Shaping a minibinder against a bacterial DUF4437 protein

The surface covered by the binder is built mostly from loops of the target, a bacterial DUF4437 domain-containing protein. It includes a nonpolar patch of aliphatic and aromatic side chains, a stretch with prolines, and several charged and polar groups around the edges. The starting minibinder, a chain of 71 residues, meets it with three helices.

The target sequence is: MRIGWKTSIAVAAAFAVGIAGGITYAKTKLEYVLVPAGSAKFAPVDPKNPGGIQMAVLSGDPRTGPVAFLLKLPKGPAPIHWHSSDYYAFTVEGNTKHWLPGKDAEAKSNPPGTFWFQPGGPTGPHGDECLSDSCVIFIQMPGKFDFTAVADKAPAKK

The starting binder sequence is: RETYREFLASLPEEQQDELVEKMQGLSMDDQFRASRQMQALHERAAAGGPPDPAQRERLFRAFVRVMDSLA

Predicted structure:
């Protein structure tokens, strides 16, 4: 009975599938980058609104992550929202405000140099506001960049 | 004095869900624009004192109109 050599052929086919899967898991190595102060390339996130939100990608790819980017915001609040990724942030320019649900009144102004970490996913909703005429925030996401608005509901009674 | 966030949280659940559904239909940029306009509408309404039920209903409808205008 010659099952052993036929098994070797099946193992080779499974190995080829494993190599293809391994190749799929091999990510492009991120490159060294230097962006001098004041030289980041901002573009409107909506081309029809050049005075709205602007983004400058510094490293990586926002469609897949990991990504590091600057977000330039006009004065005013965001909706309560979450991102699928965790993120690390610094206020770079202006005065930001960041809070967890129900904590808006307690949140303080975040001047340049303020750091925060926000857990991602539907269990990590948060609020944001730019208190100055504009704000610039540095953000690093291990995952992709997305944005999902949620209700600003009253806390559960329990 | 009631804040804009407290007003949103106080709406009937069906109205909160309607606002979220409309918000999610906007681009991220338009969501921020809508939020600024809705906050300004609430601040103006609240300057006259606490809104009564009819004024609260008018403010909710104004929020819907802001989002519909951006859709």
């Amino acid at each position: 009975m010659r099952i052993g050599w036929k098994t070797s052929i099946a193992v080779a086919a499974a190995f080829a599938v494993g190599i293809a899967g391994g190749i799929t898991y091999a990510k492009t190595k991120l490159e060294y980058v230097l962006v001098p102060a004041g030289s980041a390339k901002f573009a409107p996130v909506d081309p029809k609104n050049p005075g709205g939100i602007q983004m400058a990608v510094l490293s990586g790819d926002p469609r897949t992550g990991p990504v590091a980017f600057l977000l330039k915001l006009p004065k005013g609040p965001a909706p309560i929202h979450w991102h699928s990724s965790d993120y690390y942030a610094f206020t770079v320019e202006g005065n930001t405000k960041h809070w967890l649900p129900g904590k808006d009144a307690e949140a303080k102004s975040n001047p340049p140099g303020t750091f925060w970490f926000q857990p991602g996913g539907p269990t990590g909703p948060h609020g944001d506001e730019c208190l100055s005429d504009s704000c610039v925030i540095f953000i690093q996401m291990p995952g992709k960049f997305d944005f999902t608005a949620v209700a600003d509901k009253a806390p559960a009674k329990k | 004095r009631e804040t804009y966030r407290e007003f949103l949280a106080s709406l009937p659940e069906e109205q909160q869900d309607e606002l979220v559904e409309k918000m999610q239909g906007l681009s991220m940029d338009d969501q921020f624009r809508a939020s600024r306009q809705m906050q300004a509408l609430h601040e103006r309404a609240a300057a006259g004192g606490p809104p009564d039920p009819a004024q609260r209903e008018r403010l909710f409808r104004a929020f819907v109109r802001v989002m519909d205008s951006l859709a």

All structures and outcomes here are computed rather than measured, and real binding may differ. Mutations are always in the binder, and each design is compared with the working design, the best one found up to that point.

The first design makes V20L in the binder's second helix, where Val20 rests against target Val150 and Ala151. In the presence of V20L, predicted binding is enhanced. Leucine keeps those contacts and reaches target Ala149 as well, so its extra length probably lets it cover more of this nonpolar stretch. Binder Leu8 and Ala9 lose their contacts with target Asp152, but the balance is favorable, and V20L enters the working design.

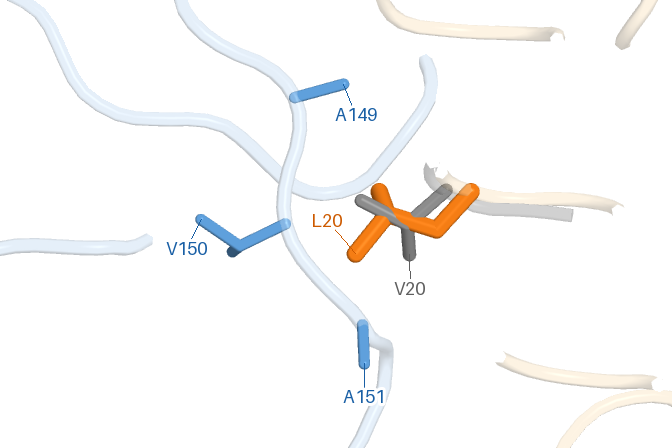
V20L beside target Ala149, Val150 and Ala151, with the old side chain in gray, the new one in orange and the target's residues in blue. These views use one predicted model apiece and draw its polar contacts as dashes; only those that persist from model to model count as bonds in the text.

The next design combines Q16D and F32V. Gln16, in the second helix, only grazes target Lys153, while Phe32, in the third, lies against target Ile53, Leu73, Ala78, Pro79 and Phe147. Introduced into the working design, the pair produces a large loss in predicted binding. Asp16 settles against Lys153, but Val32 retains only Ile53 and Ala78. Underfilling this nonpolar patch is the likelier cause, although the two mutations are not tested apart.

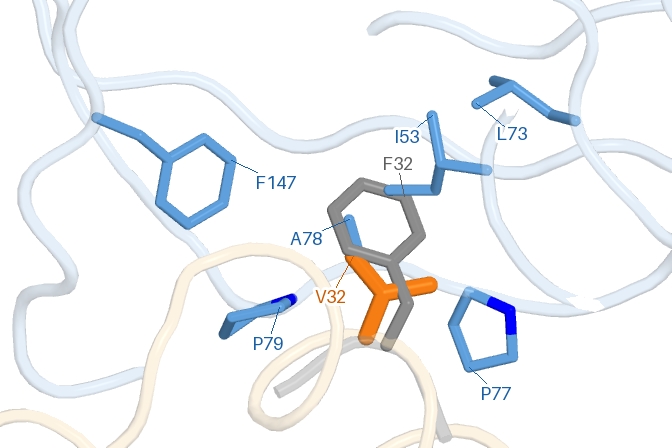
F32V with target Ile53, Leu73, Ala78, Pro79 and Phe147.

Y4R and Q31G come next. Tyr4, in the first helix, brushes target Pro77, and Gln31, in the third, leans on target Pro79 and Phe147. Per the model, the pair probably leaves recognition of the target intact. Arg4 remains marginal, and Gly31 loses Phe147 and hardly reaches Pro79. The glutamine's packing seems dispensable, unless other shifts compensate for it. With no gain, neither mutation is kept.

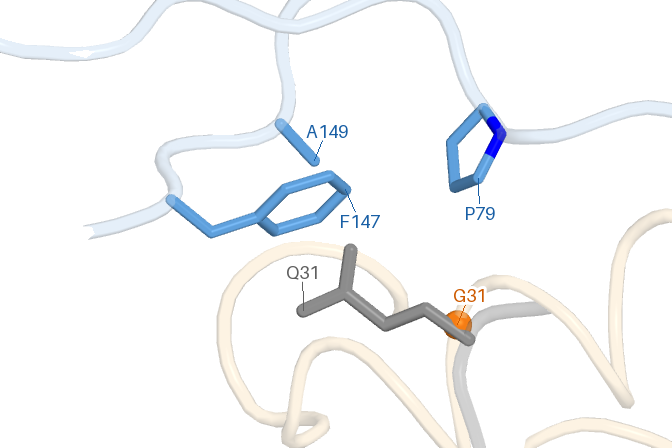
Q31G near target Pro79, Phe147 and Ala149.

D29S alters the start of the third helix. Asp29 sits against target Val45, Asp46 and Asn49, and forms hydrogen bonds with Asn49 and the backbone of target Ile53. In terms of predicted binding, D29S is a large step backward. The binder no longer has a reliable placement on the target. Serine removes a negative charge from beside Asp46, but it is probably a poor substitute for the carboxylate as a hydrogen bond acceptor.

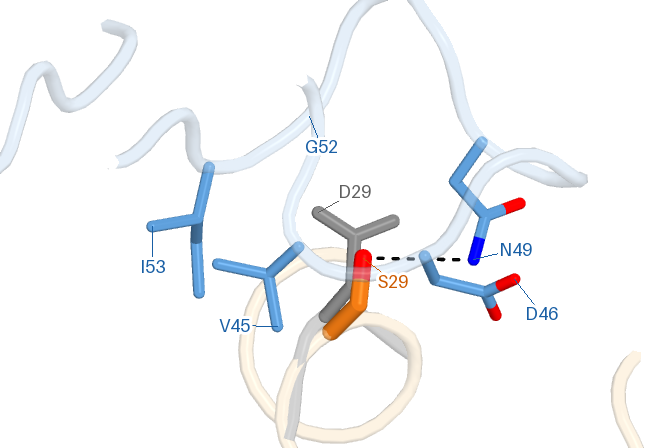
D29S among target Val45, Asp46, Asn49, Gly52 and Ile53.

Farther along that helix, Q37R is paired with Q39K. Gln37 has no consistent contact with the target, and Gln39 lies against target Pro77. With both present, binding appears enhanced in the prediction. Lys39 stays on Pro77 and adds a salt bridge to target Glu129, while Arg37 still has no regular partner. Lysine suits this spot, with a hydrocarbon stem for the proline and a charged tip for the glutamate. That plausibly explains the gain, though a contribution from Arg37 cannot be excluded. Elsewhere, binder Leu8 regains target Asp152 and binder Ser27 forms a hydrogen bond with target Asp46. Both mutations join V20L in the working design.

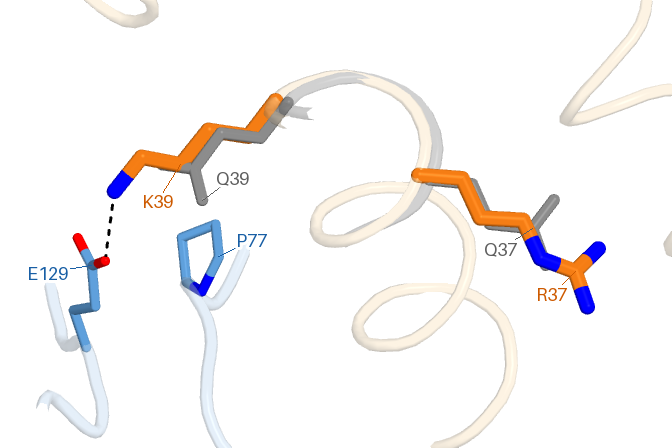
Q39K and Q37R, shown with target Pro77 and Glu129.

R36A shortens a third-helix side chain that only skims target Pro74, Lys75 and Pro77. Introduced into the working design, it produces a loss in predicted binding. Ala36 is just as peripheral, lightly touching target Lys75, Gly76 and Pro77, so local contacts do not explain the result. Elsewhere, the Ser27 hydrogen bond disappears and binder Arg5 leaves target Ile80. Arg36 stays.

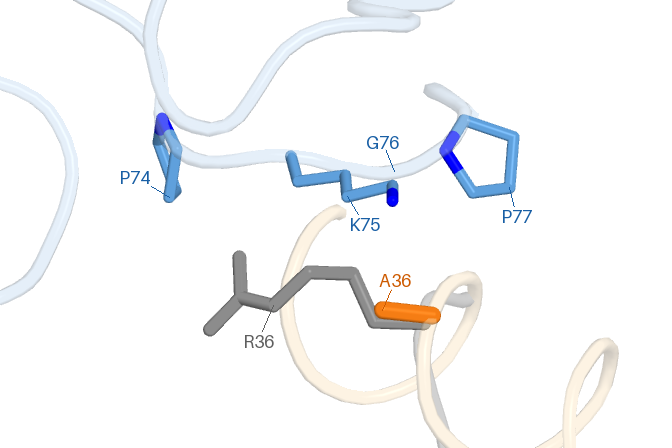
R36A next to target Pro74, Lys75, Gly76 and Pro77.

L8F changes the first helix, where Leu8 rests on target Asp152. Per the model, it probably impairs recognition severely. Phe8 finds no lasting contact, and binder Arg5 loses its hydrogen bond to the backbone of target Ala78. Leucine's shape may help seat this helix so that the arginine can reach its partners, and it is retained.

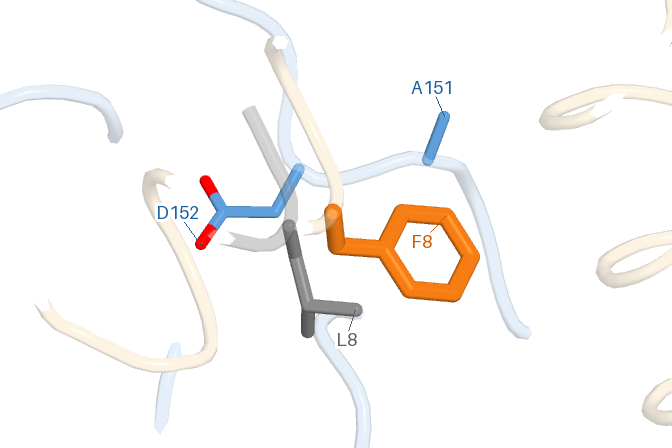
L8F near target Ala151 and Asp152.

Another design joins T3Y with M28V. Thr3, near the binder's amino terminus, has only a glancing contact with target Asp104. Met28, in the third helix, nestles among target Val45, Ile53, Phe145 and Phe147. In terms of modelled binding, the pair falls far behind the working design, and no dependable complex emerges. A short, branched valine probably cannot follow the flexible methionine into this nonpolar cluster, though Tyr3 may share the blame.

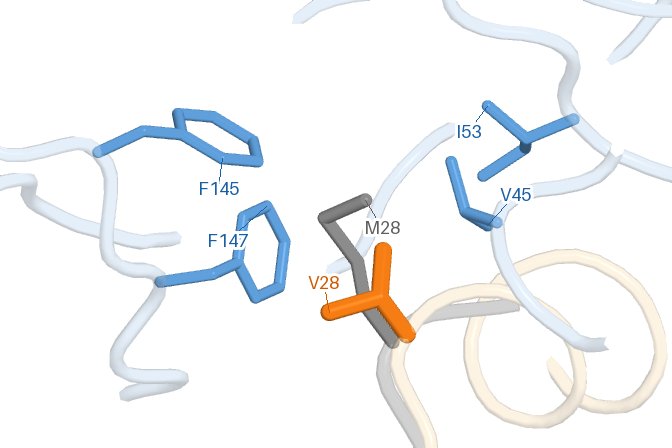
M28V, laid onto the earlier design's pose, with target Val45, Ile53, Phe145 and Phe147.

R5Y and F32D change both the first and third helices. Arg5 lies against target Ile80 and Trp99, donates a hydrogen bond to the Ala78 backbone and forms a salt bridge with Asp152. Phe32 covers the nonpolar patch around target Leu73. In the presence of both mutations, predicted binding is greatly diminished, and the binder's position becomes uncertain. Either could be responsible, since tyrosine cannot make the salt bridge and aspartate would put a charge against nonpolar groups.

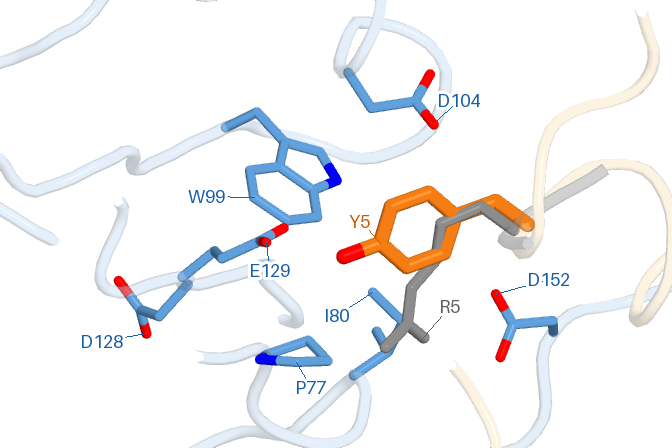
R5Y, laid onto the earlier design's pose, with target Ile80, Trp99, Asp104 and Asp152.

D29S now returns, this time in the working design that carries Arg37 and Lys39. Asp29 still makes its hydrogen bonds to target Asn49 and the Ile53 backbone. Introduced here, the mutation produces a large loss in computed binding, again without a trustworthy pose. The salt bridge at the far end of the helix apparently cannot make up for these hydrogen bonds.

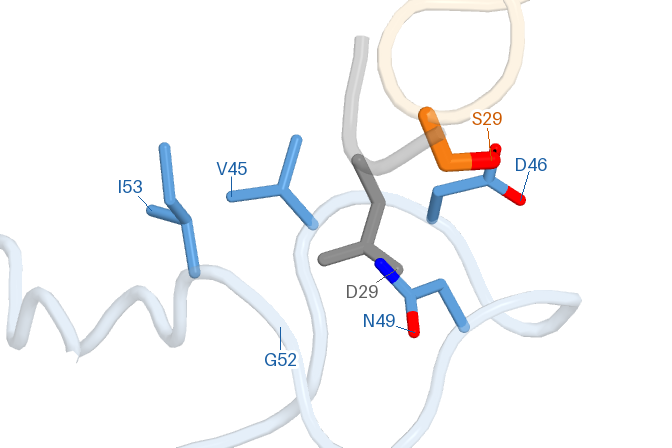
D29S beside target Asp46, Asn49 and Ile53.

A9R lengthens a first-helix residue that touches target Ala154. Per the model, it probably leaves recognition about where it was. Arg9 forms salt bridges with target Asp104 and Asp152, while the Ser27 hydrogen bond is lost. Exposed salt bridges often bring little net benefit, because the charged groups already interact well with water, and that may be the case here. The working design keeps Ala9.

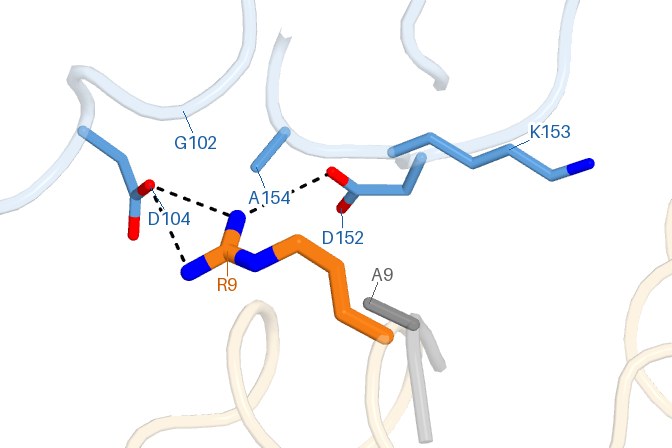
A9R with target Asp104, Asp152, Lys153 and Ala154.

F32H is tested alone, replacing the ring that spans target Ile53, Leu73, Ala78, Pro79 and Phe147. In terms of predicted binding, it is a major step backward. His32 keeps only Ile53 and Ala78, just as valine did. This design isolates position 32, and it suggests that a smaller, more polar ring cannot cover the patch as phenylalanine does.

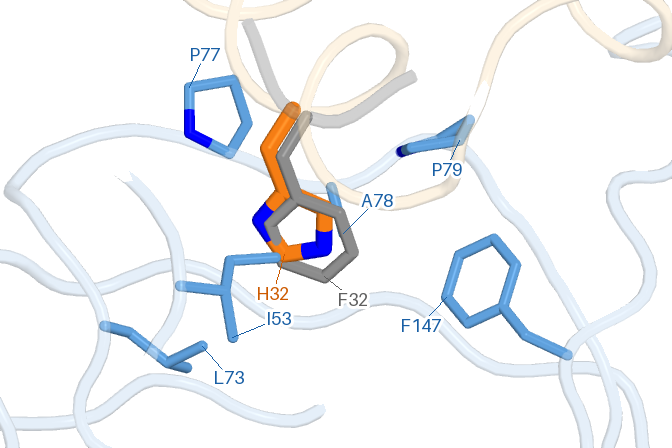
F32H against target Ile53, Leu73, Ala78, Pro79 and Phe147.

L20Y revisits the second helix, where Leu20 lies along target Ala149, Val150 and Ala151. In its presence, binding appears sharply diminished in the model. Tyr20 touches the same residues, and although the Ser27 hydrogen bond goes, that also happened harmlessly with A9R. The contacts therefore leave the loss unexplained. Taken with V20L, the result suggests a site that suits a medium aliphatic side chain better than a bulky ring with a hydroxyl.

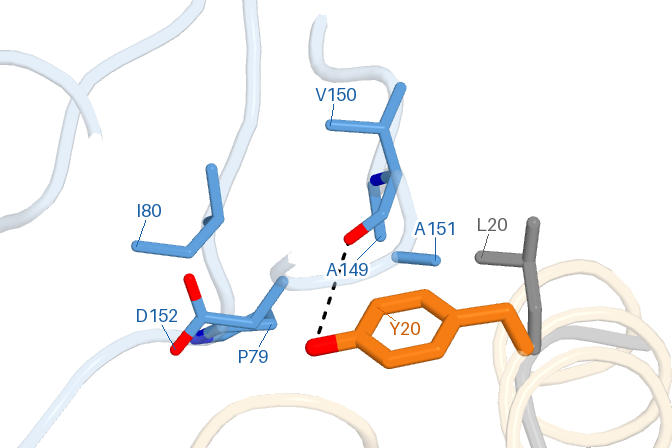
L20Y alongside target Ala149, Val150 and Ala151.

L8M arrives together with S35D. Leu8 contacts target Asp152, and Ser35, in the third helix, sits against target Pro77. Introduced into the working design, they produce a steep loss in predicted binding. Met8 has no stable contact, and Asp35 shifts to target Pro79. Binder Arg5 gains a salt bridge to target Asp104 but loses Ala78, Ile80 and Trp99. This echoes L8F, though a charge placed against the prolines could also be costly.

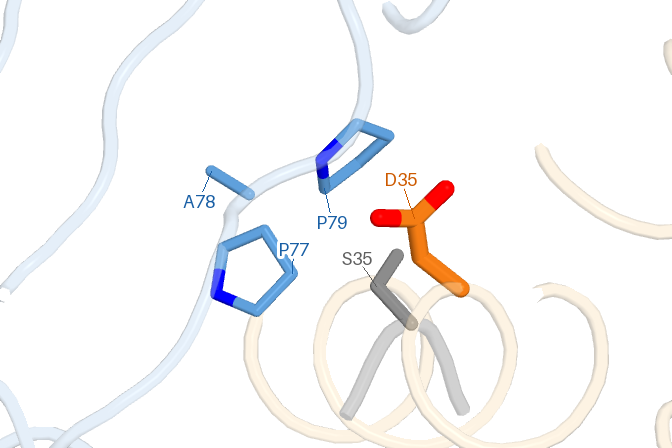
S35D next to target Pro77, Ala78 and Pro79.

The following design pairs A9S with F32L. Ala9 touches target Ala154, and Phe32 occupies the nonpolar patch. Per the model, the pair probably impairs recognition greatly. Ser9 keeps Ala154 and adds target Lys153, whereas Leu32 loses target Leu73, Pro79 and Phe147. Valine and histidine lost the same partners, so position 32 is the likely cause, and being nonpolar seems insufficient without the breadth of the phenyl ring.

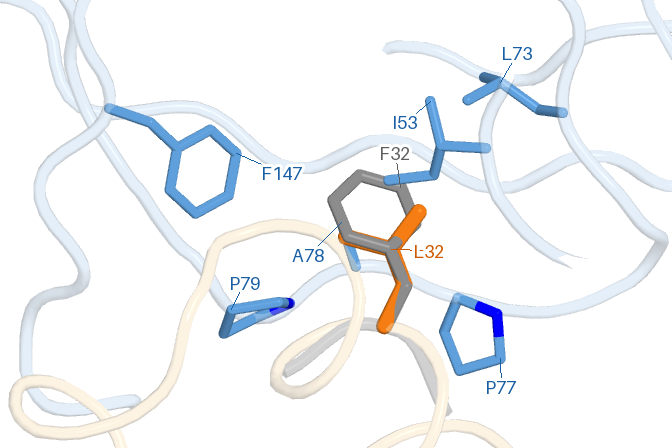
F32L with target Ile53, Leu73, Ala78, Pro79 and Phe147.

R5K is combined with Q16E. Arg5 engages target Ala78, Ile80, Trp99 and Asp152, while Gln16 hovers at the edge of the target segment from Ala151 to Ala154. In terms of expected binding, this design is far below the working design. Glu16 packs against Ala151 and Lys153. Lys5 keeps Trp99 and the Asp152 salt bridge and touches target Asp104, but loses Ile80 and the Ala78 hydrogen bond. Arginine's broad guanidinium group may be needed to serve these partners at once. However, both designs with an acid at position 16 fare badly, so Glu16 may contribute.

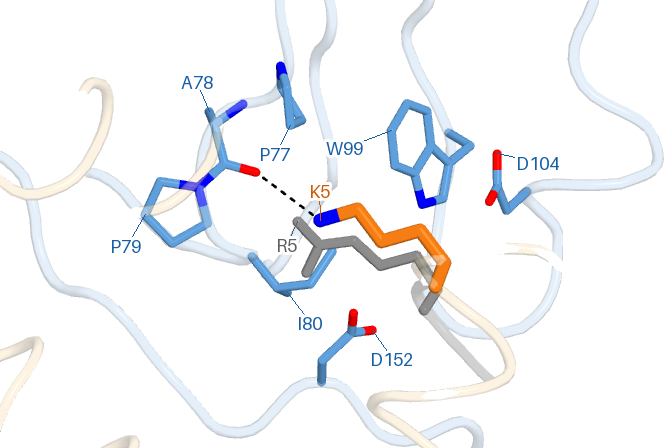
R5K among target Ala78, Ile80, Trp99, Asp104 and Asp152.

M28Q and S35A both fall in the third helix, where Met28 meets the cluster around target Phe145 and Ser35 meets target Pro77. In their presence, predicted binding is much diminished, with no convincing arrangement of the complex. Glutamine is about as long as methionine, but its polar amide is probably unwelcome among these nonpolar side chains. The effect of Ala35 cannot be separated out.

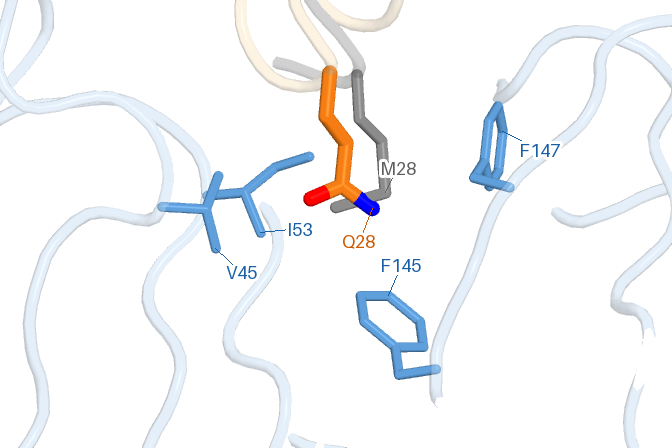
M28Q, laid onto the earlier design's pose, with target Val45, Ile53, Phe145 and Phe147.

D29H puts a ring in place of the aspartate that bonds to target Asn49 and the Ile53 backbone. Introduced into the working design, it produces a large loss in modelled binding and leaves the pose unresolved. Since a smaller and a larger polar side chain both fail, the site probably depends on the geometry of the carboxylate, despite the like charge of nearby target Asp46.

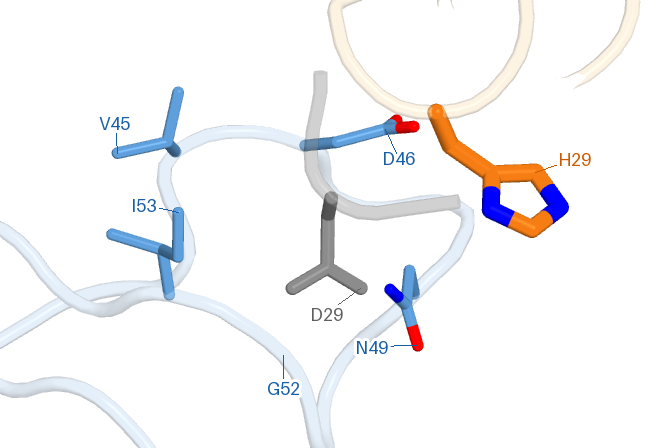
D29H near target Val45, Asp46, Asn49 and Ile53.

M28F and F32I change residues one helical turn apart, both of which contact target Ile53 and Phe147. Per the model, the pair probably impairs recognition severely, and the binder cannot be placed with confidence. Both replacements are nonpolar, so shape is the likely problem. Phe28 may be too rigid for its site and Ile32 too small, though their effects cannot be told apart.

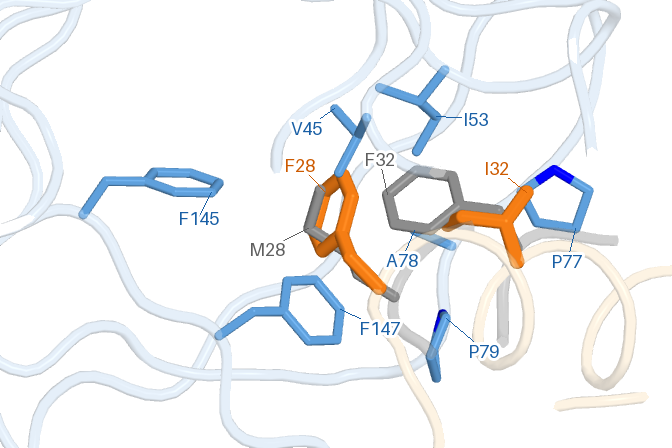
F32I and M28F with target Val45, Ile53, Pro79, Phe145 and Phe147.

The best design overall carries V20L, Q37R and Q39K. Its predicted binding is far better than that of the starting binder, and its interface is modelled with confidence.

Its sequence is: RETYREFLASLPEEQQDELLEKMQGLSMDDQFRASRRMKALHERAAAGGPPDPAQRERLFRAFVRVMDSLA

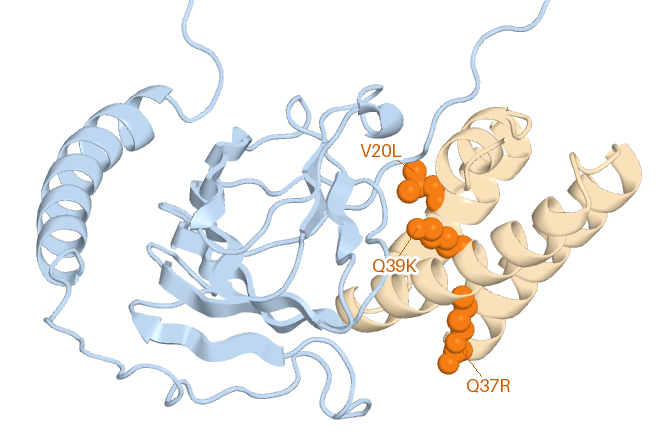
The whole final complex, with the target in pale blue, the binder in pale orange and the side chains that differ from the start as orange spheres.

The predictions favor a binder anchored by its third helix. Phe32 supplies a broad nonpolar ring for the patch formed by target Ile53, Leu73, Ala78, Pro79 and Phe147, and Asp29 supplies a carboxylate for target Asn49 and the Ile53 backbone. A flexible, nonpolar Met28 seems to suit the cluster around target Phe145, and Arg5 seems best for linking target Ala78, Ile80, Trp99 and Asp152, although both were changed only alongside other residues. Around these anchors, the predictions favor leucine at positions 8 and 20, arginine at 36, and a lysine at 39 that reaches target Glu129, tested together with Arg37. Positions 4, 9 and 31 look more tolerant. The changes to avoid are smaller or more polar side chains at 32, loss of the carboxylate at 29, aromatic rings at 8 or 20, and probably any replacement that alters the shape or polarity of Met28 or the reach of Arg5.